Scientist: The target is a GNAT family acetyltransferase from Desulfoluna: MSKVGFDTGGEELLGRVGPLWEKLKTHHAAHSVHFSEFLAGRTFVDRTADILCHGGEVRVDLAVRSGRDVGYCVCTISPSGTGEVDSLYVEEDFRGCGLGEALARRGLAWMDEKKVTRRSLSVVYGNDAALAFYRRLGFYPRNIQLDQLPASA

The starting design is a 68-residue minibinder: MSEKEEFEKELESAIERMRNDPDISQSEKGRKMIKLLEKKLKASKNGEKFSAEYIEILRQLMAKALSQ

Predicted starting complex, target first:
């Protein structure tokens, strides 16, 4: 099996994240009982606008095998100094071999270099596998955000 | 005109159009988009190169902001 490498950079790598982010979105929509259509309707252009207009720093790590992007992690540091794991995705054929953890730890190490002490992320409700994954990295639920469904017309 | 110069003109035009539209320029979201595009224009003029994929994202952002 070819060795997996990593490409690291900032916002300039977001153009390579898009195709993988769309697969993550589809996965998130499949896990949501009440917000599936809202999640499926989001676009990477909208997500990129949020990331780029946040005013902070962006870190992107891409996992590459044989010239193909097979996973990524996007992390941010807000102007107030809070670090966030924005999103993480690994292609199905590359799961279960520690690649997701390697990507996440690269982003967390970047936060260490930046001396970020407050770190957070969000997990789509019902995604127990992601919750278990981030628990191994020291992330625990503190609050649950509840959104009201739109009223019927 | 080079591809780089064409993209820089696209940025300049989008920024001017956004500044001249009060619904964009007076909103927090619009001000942040203008600031982003100004930063990218400056980076391009200072020699930073953008991938074709990233340029397409910026074009899509400009188009979405101006279609509001």
């Amino acid at each position: 099996m070819s060795k997996v490498g990593f490409d690291t950079g900032g916002e300039e790598l977001l153009g390579r994240v898009g195709p993988l982010w769309e697969k993550l979105k589809t996965h998130h929509a499949a896990h949501s009982v009440h917000f599936s259509e809202f999640l499926a309707g989001r676009t990477f252009v909208d997500r990129t606008a949020d990331i780029l207009c946040h005013g902070g720093e962006v870190r992107v790590d891409l996992a590459v095998r044989s010239g193909r992007d097979v996973g990524y992690c996007v992390c941010t540091i807000s102007p107030s100094g809070t670090g966030e794991v924005d999103s993480l995705y690994v292609e199905e054929d590359f799961r279960g071999c520690g690649l997701g953890e390697a990507l996440a730890r690269r982003g967390l190490a970047w936060m260490d270099e930046k001396k970020v002490t407050r770190r957070s992320l969000s997990v789509v409700y019902g995604n127990d596998a992601a919750l278990a994954f981030y628990r191994r990295l020291g992330f625990y639920p503190r609050n649950i955000q509840l959104d009201q469904l739109p009223a019927s017309a | 005109m080079s591809e780089k110069e064409e993209f820089e003109k696209e940025l300049e035009s989008a920024i001017e159009r956004m500044r001249n539209d009060p619904d964009i320029s007076q909103s927090e979201k619009g001000r942040k988009m203008i600031k982003l595009l100004e930063k990218k224009l400056k980076a391009s003029k200072n020699g930073e190169k953008f991938s074709a994929e990233y340029i397409e994202i910026l074009r899509q952002l400009m188009a979405k902001a101006l279609s509001q």

How does it sit?

Colleague: All the structures and outcomes here are computed, not measured. Binder helices 3 and 4 lie against a helical patch of the target. From helix 3, Lys32, Met33 and Leu36 gather around target Cys53, and Lys40 forms a salt bridge with target Glu11. From helix 4, Tyr54, Ile57, Gln60 and Leu61 cover a surface that includes target Leu14, Phe44, Val45, Ala49 and Leu52, while Lys64 pairs with target Asp46.

Scientist: What does the binder substitution Q60I do?

Colleague: Gln60 rests against target Val45. Predicted affinity is lower with isoleucine. The mutant has no reliable pose, so contacts cannot explain why.

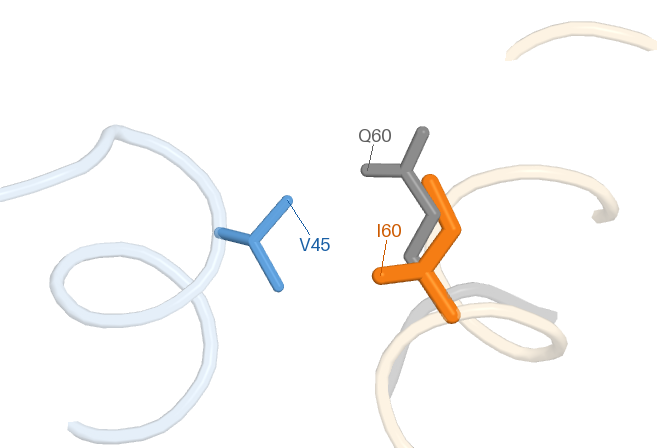
Q60I beside target Val45, with the old side chain gray, the new one orange and the target's residues blue. Each close-up shows one of several predicted models, with close polar atoms joined by dashes; the text goes by what most predictions agree on, which may be fewer bonds.

Scientist: And K40M?

Colleague: Lys40 pairs with target Glu11, and predicted affinity is lower without it. The placement is uncertain, but methionine is uncharged, so the missing salt bridge is a likely cause.

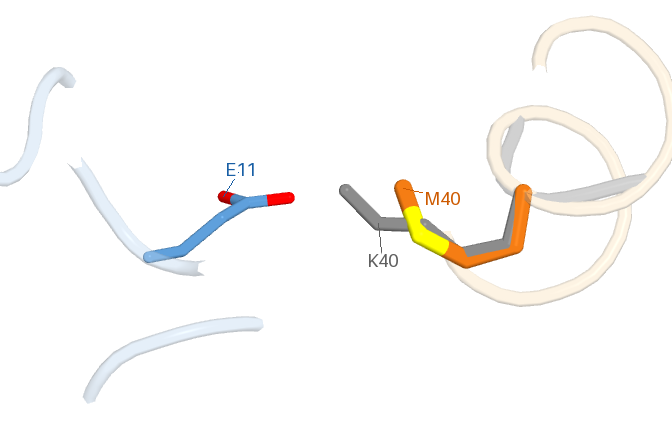
K40M laid onto the earlier design's pose, with target Glu11.

Scientist: What about K40F with Y54E?

Colleague: Both original residues engage target Glu11, Tyr54 through a hydrogen bond, and its ring also meets target Glu12 and Leu52. This mutant has much lower predicted affinity and no dependable pose. Removing a positive charge and adding a negative one near two target glutamates probably causes repulsion.

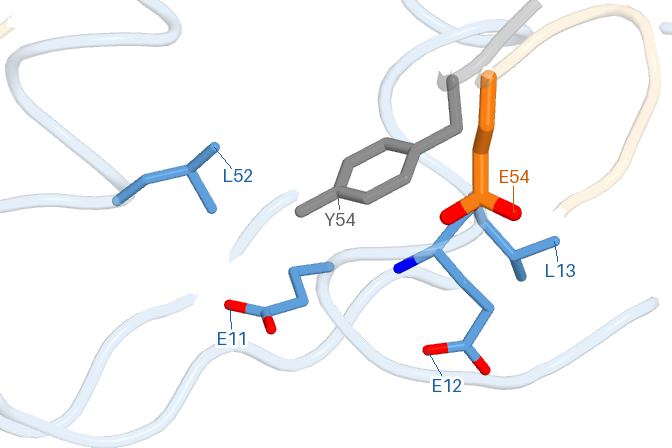
Y54E with target Glu11, Glu12, Leu13 and Leu52.

Scientist: How does Y54D with L61D fare?

Colleague: Besides that tyrosine, it replaces Leu61, which covers target Val45 and Ala49. Predicted affinity is far lower, and no clear pose emerges. Short, charged aspartates are presumably poor cover for nonpolar surface bordered by acids.

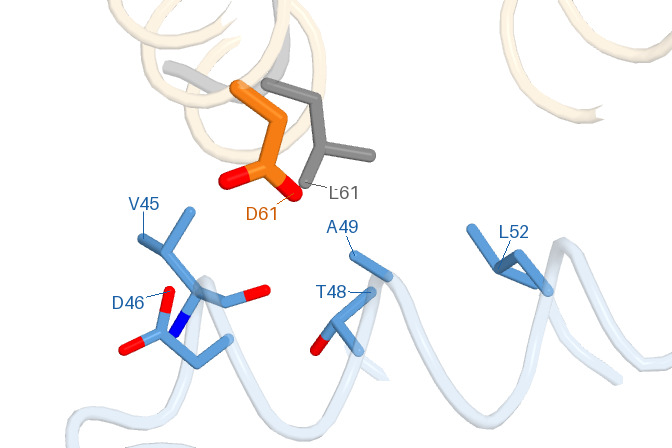
L61D laid onto the earlier design's pose, with target Val45, Asp46, Thr48, Ala49 and Leu52.

Scientist: And Y54F with L61I?

Colleague: Again, Tyr54 starts on target Glu11, Glu12 and Leu52, and Leu61 on Val45 and Ala49. Predicted affinity is much higher, making this the running best. Phe54 keeps the ring's packing without the hydrogen bond, and Ile61 sits on target Thr48 and Ala49. These nonpolar shapes may fit more snugly, though neither substitution can be credited alone.

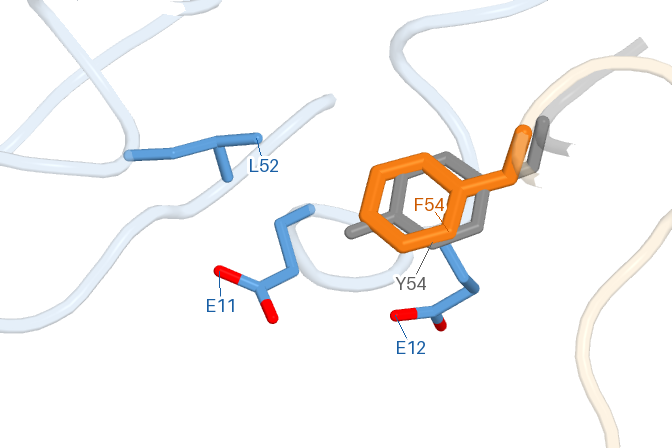
Y54F with target Glu11, Glu12 and Leu52.

Scientist: Carrying both forward, what do F54Y and K64V do?

Colleague: Phe54 lies on target Glu11, Glu12 and Leu52, and Lys64 pairs with target Asp46. Together the substitutions lower predicted affinity. Tyr54 regains the hydrogen bond but leaves Leu52, while Val64 only grazes target Val45 and Asp46. Losing the salt bridge plausibly contributes.

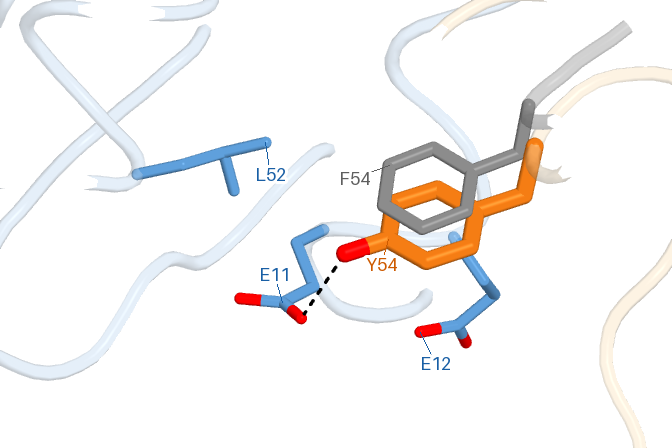
F54Y with target Glu11, Glu12 and Leu52.

Scientist: Suppose F54Y comes with M33V?

Colleague: Met33 leans on target Cys53, and Phe54 starts as before. Predicted affinity comes out lower. Tyr54 keeps the ring's contacts and hydrogen-bonds to target Glu11, but Val33 hardly reaches Cys53, and binder Ile61 loses target Thr48. The added bond apparently cannot offset thinner packing.

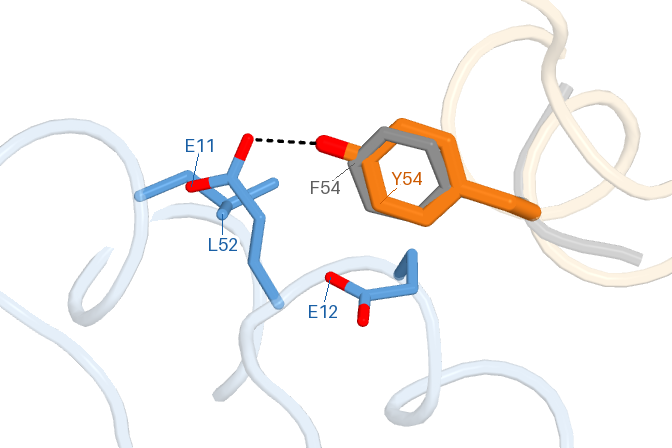
F54Y among target Glu11, Glu12 and Leu52.

Scientist: What happens with L58F and I61Y?

Colleague: Leu58 just brushes target Leu52, while Ile61 sits on target Thr48 and Ala49. The result is much lower predicted affinity, with no trustworthy pose. Two bulky rings may crowd the helices apart.

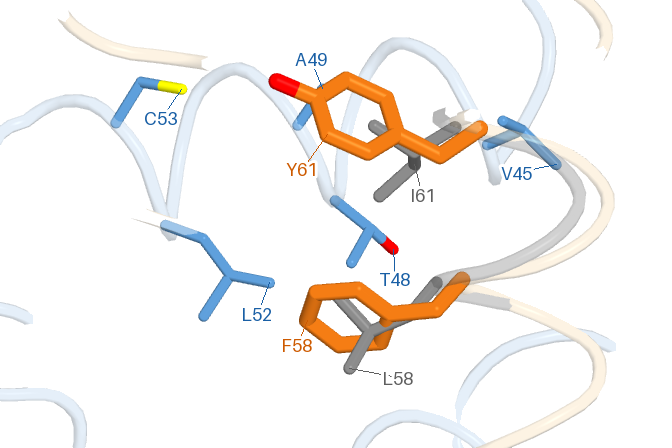
I61Y and L58F with target Val45, Thr48, Ala49, Leu52 and Cys53.

Scientist: And F54T with Q60E?

Colleague: Phe54 spans target Glu11, Glu12 and Leu52, and Gln60 meets target Val45. Predicted affinity is far lower. Glu60 still meets Val45, but Thr54 only skims Glu12. Binder Glu53 and Ile57 also lose target Gly15 and Phe44, respectively. Removing the ring probably loosens its neighbors, and another acid may be unwelcome on this acidic patch.

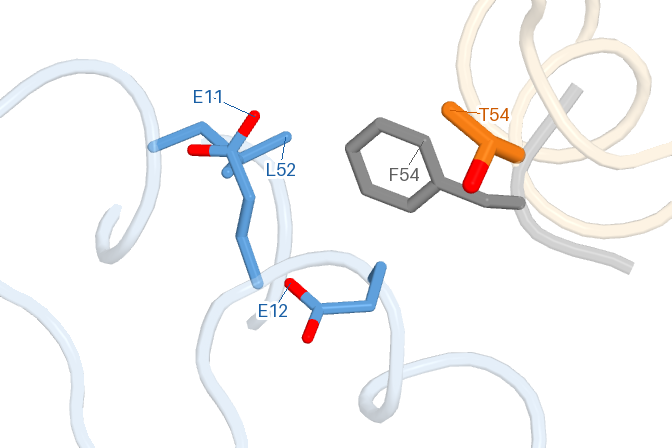
F54T with target Glu11, Glu12 and Leu52.

Scientist: How about F54Y with L58T?

Colleague: Both old residues reach target Leu52, Leu58 only faintly. For this pair, predicted affinity is lower. Tyr54 hydrogen-bonds to target Glu11 and stays on Glu12 but leaves Leu52, and Thr58 makes no lasting contact. Reduced cover over Leu52 could be the cost.

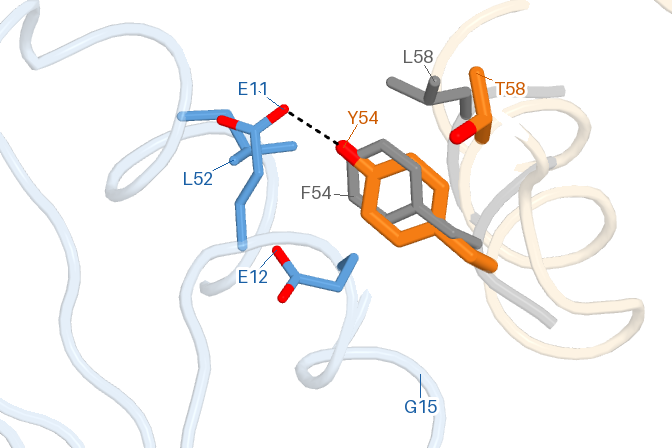
F54Y and L58T with target Glu11, Glu12, Gly15 and Leu52.

Scientist: What does M33Y do alone?

Colleague: It replaces the methionine on target Cys53, and predicted affinity is lower. Tyr33 reaches both Cys53 and target Ala49, but binder Ile61 comes off target Thr48. The ring may gain its contact by disturbing the fit of helix 4.

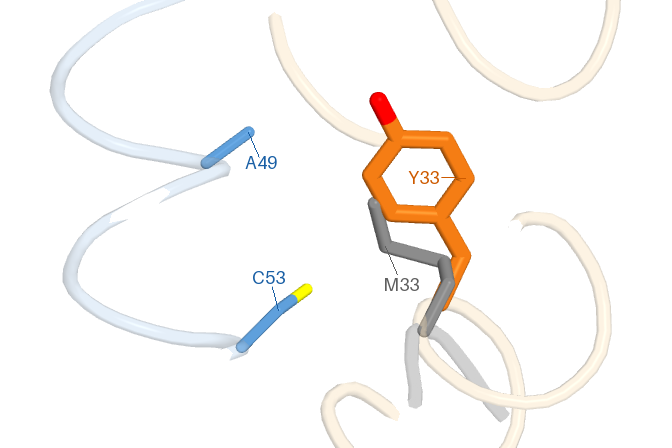
M33Y with target Ala49 and Cys53.

Scientist: And K40A?

Colleague: Lys40 still bridges to target Glu11 in the running best. Alanine gives much lower predicted affinity and no settled pose. Taken with K40M, this suggests that the positive charge matters.

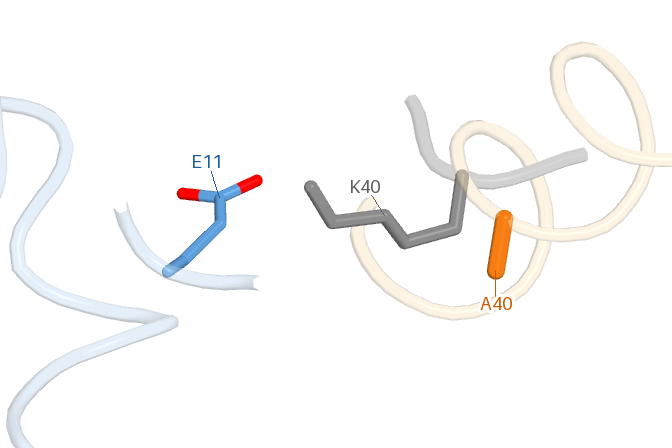
K40A with target Glu11.

Scientist: What about E53Q with F54W?

Colleague: Glu53 rests on target Gly15, and Phe54 on target Glu11, Glu12 and Leu52. The mutant's predicted affinity is lower. All those contacts survive, and Trp54 adds target Leu14 and Thr48, so the contacts do not explain the result. Touching more need not mean fitting better.

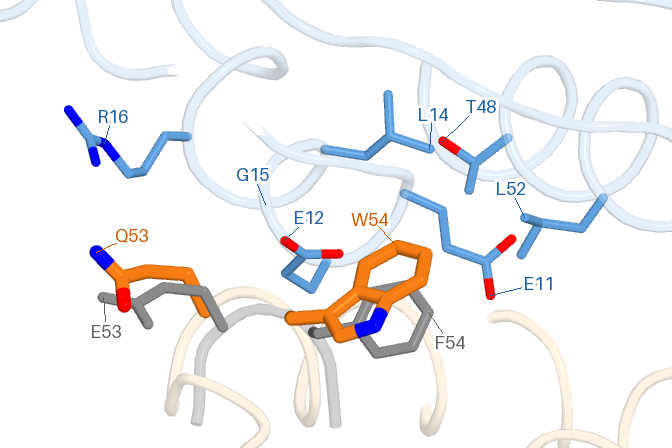
F54W and E53Q with target Glu11, Glu12, Leu14, Gly15, Arg16, Thr48 and Leu52.

Scientist: How do L36F and Q60H fare?

Colleague: Leu36 lies across target Leu52 and Cys53, and Gln60 against target Val45. Predicted affinity is much lower. His60 keeps Val45, but Phe36 holds only Leu52. Binder Lys32 also loses Cys53, and Ile61 loses target Thr48, suggesting that the new rings shift the binder's seating.

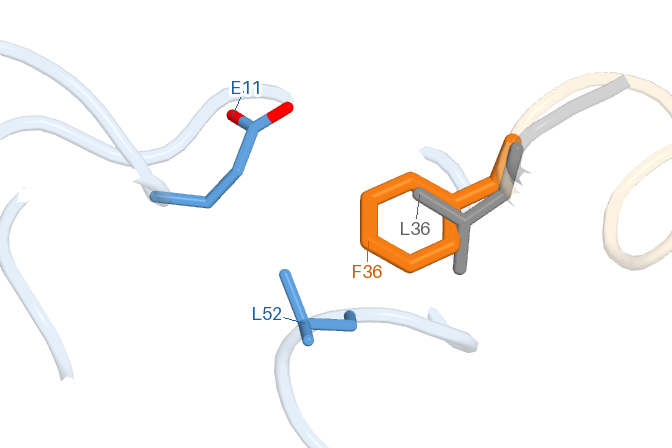
L36F with target Glu11 and Leu52, the old binder laid onto the new pose.

Scientist: And L36Y with F54I?

Colleague: Leu36 and Phe54 share target Leu52, with the former also on Cys53 and the latter on Glu11 and Glu12. Here predicted affinity is lower. Tyr36 keeps leucine's contacts and adds packing and a hydrogen bond with Glu11, but Ile54 retains only Glu12. Binder Glu53 and Ile57 lose target Gly15 and Phe44, as in the Thr54 mutant, so a ring at 54 probably helps seat helix 4.

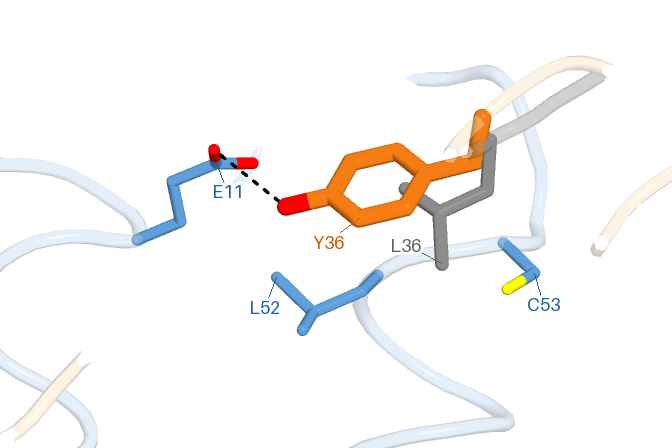
L36Y with target Glu11, Leu52 and Cys53.

Scientist: What do F50W and I57L do?

Colleague: Phe50, in a binder loop, has no stable target contact, and Ile57 now touches target Phe44 and Thr48. Predicted affinity is higher, and this becomes the running best. Trp50 grazes target Glu12, while Leu57 keeps isoleucine's contacts and adds target Leu14 and Val45. Leucine branches farther from the backbone and may fill this hydrophobic patch better, though Trp50 could contribute too.

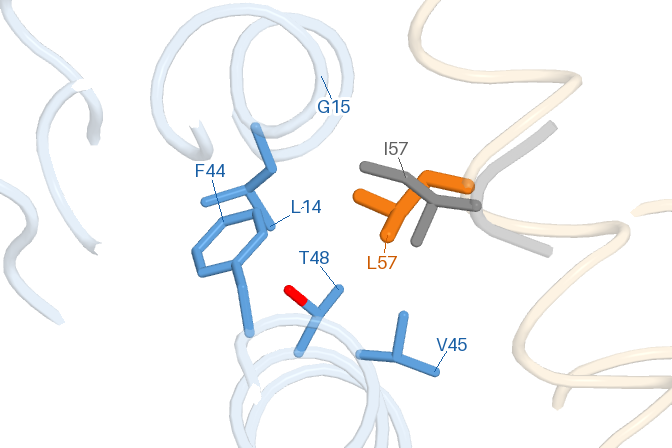
I57L with target Leu14, Gly15, Phe44, Val45 and Thr48.

Scientist: With those kept, what about S51P?

Colleague: Ser51, in the same loop, lightly touches target Glu12. Proline gives higher predicted affinity and joins the running best. It packs against Glu12, and binder Glu53 gains target Arg16. Proline restricts the backbone, which may steady the approach to helix 4.

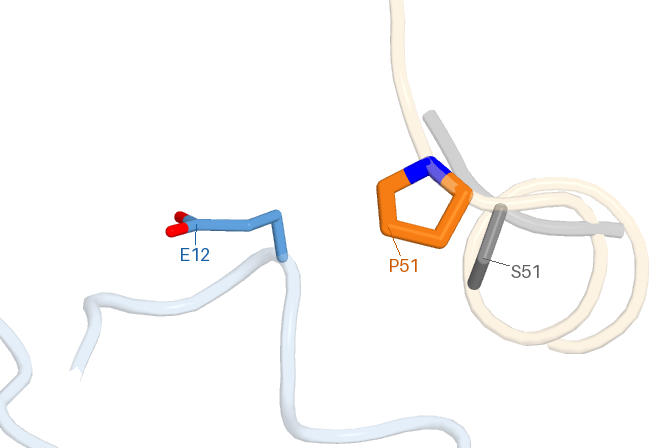
S51P with target Glu12.

Scientist: Which design is best overall?

Colleague: The one carrying F50W, S51P, Y54F, I57L and L61I. Its modelled interface is confident, and its predicted affinity is much higher than the starting design's. Its sequence is: MSEKEEFEKELESAIERMRNDPDISQSEKGRKMIKLLEKKLKASKNGEKWPAEFIELLRQIMAKALSQ

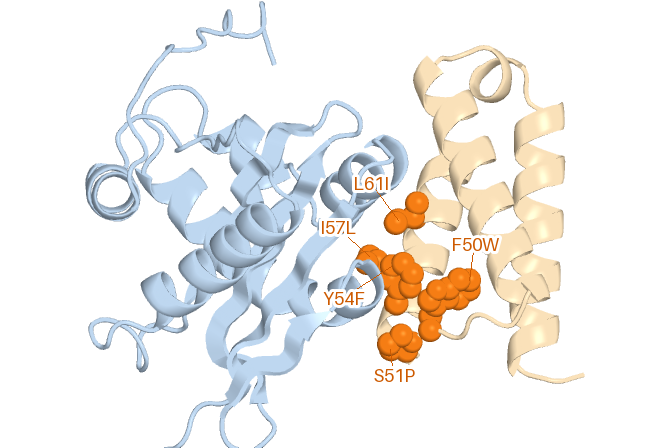
The whole final complex, with the target pale blue, the binder pale orange and side chains that differ from the start as orange spheres.

Scientist: What does this target want from a binder?

Colleague: The predictions favor a nonpolar strip on helix 4: Phe54 over target Glu11, Glu12 and Leu52, Leu57 among target Leu14, Phe44, Val45 and Thr48, and Ile61 on target Val45, Thr48 and Ala49. Those residues come from paired substitutions, so their individual shares are uncertain.

Around that strip, they favor binder Lys40 opposite target Glu11, and probably Lys64 opposite target Asp46, where it also hydrogen-bonds to target Thr43 in the final design. Nonaromatic, hydrophobic Met33 and Leu36 suit the surface around target Cys53, Gln60 suits target Val45, and Pro51 suits the loop beside target Glu12.

They disfavor removing the lysines' charges, adding acids along helix 4, shrinking position 54 or putting aromatic rings at 33, 36 or 61. Mutants with tyrosine or tryptophan at 54 also trail those with phenylalanine, so fit appears to count for more than an extra hydrogen bond or added bulk.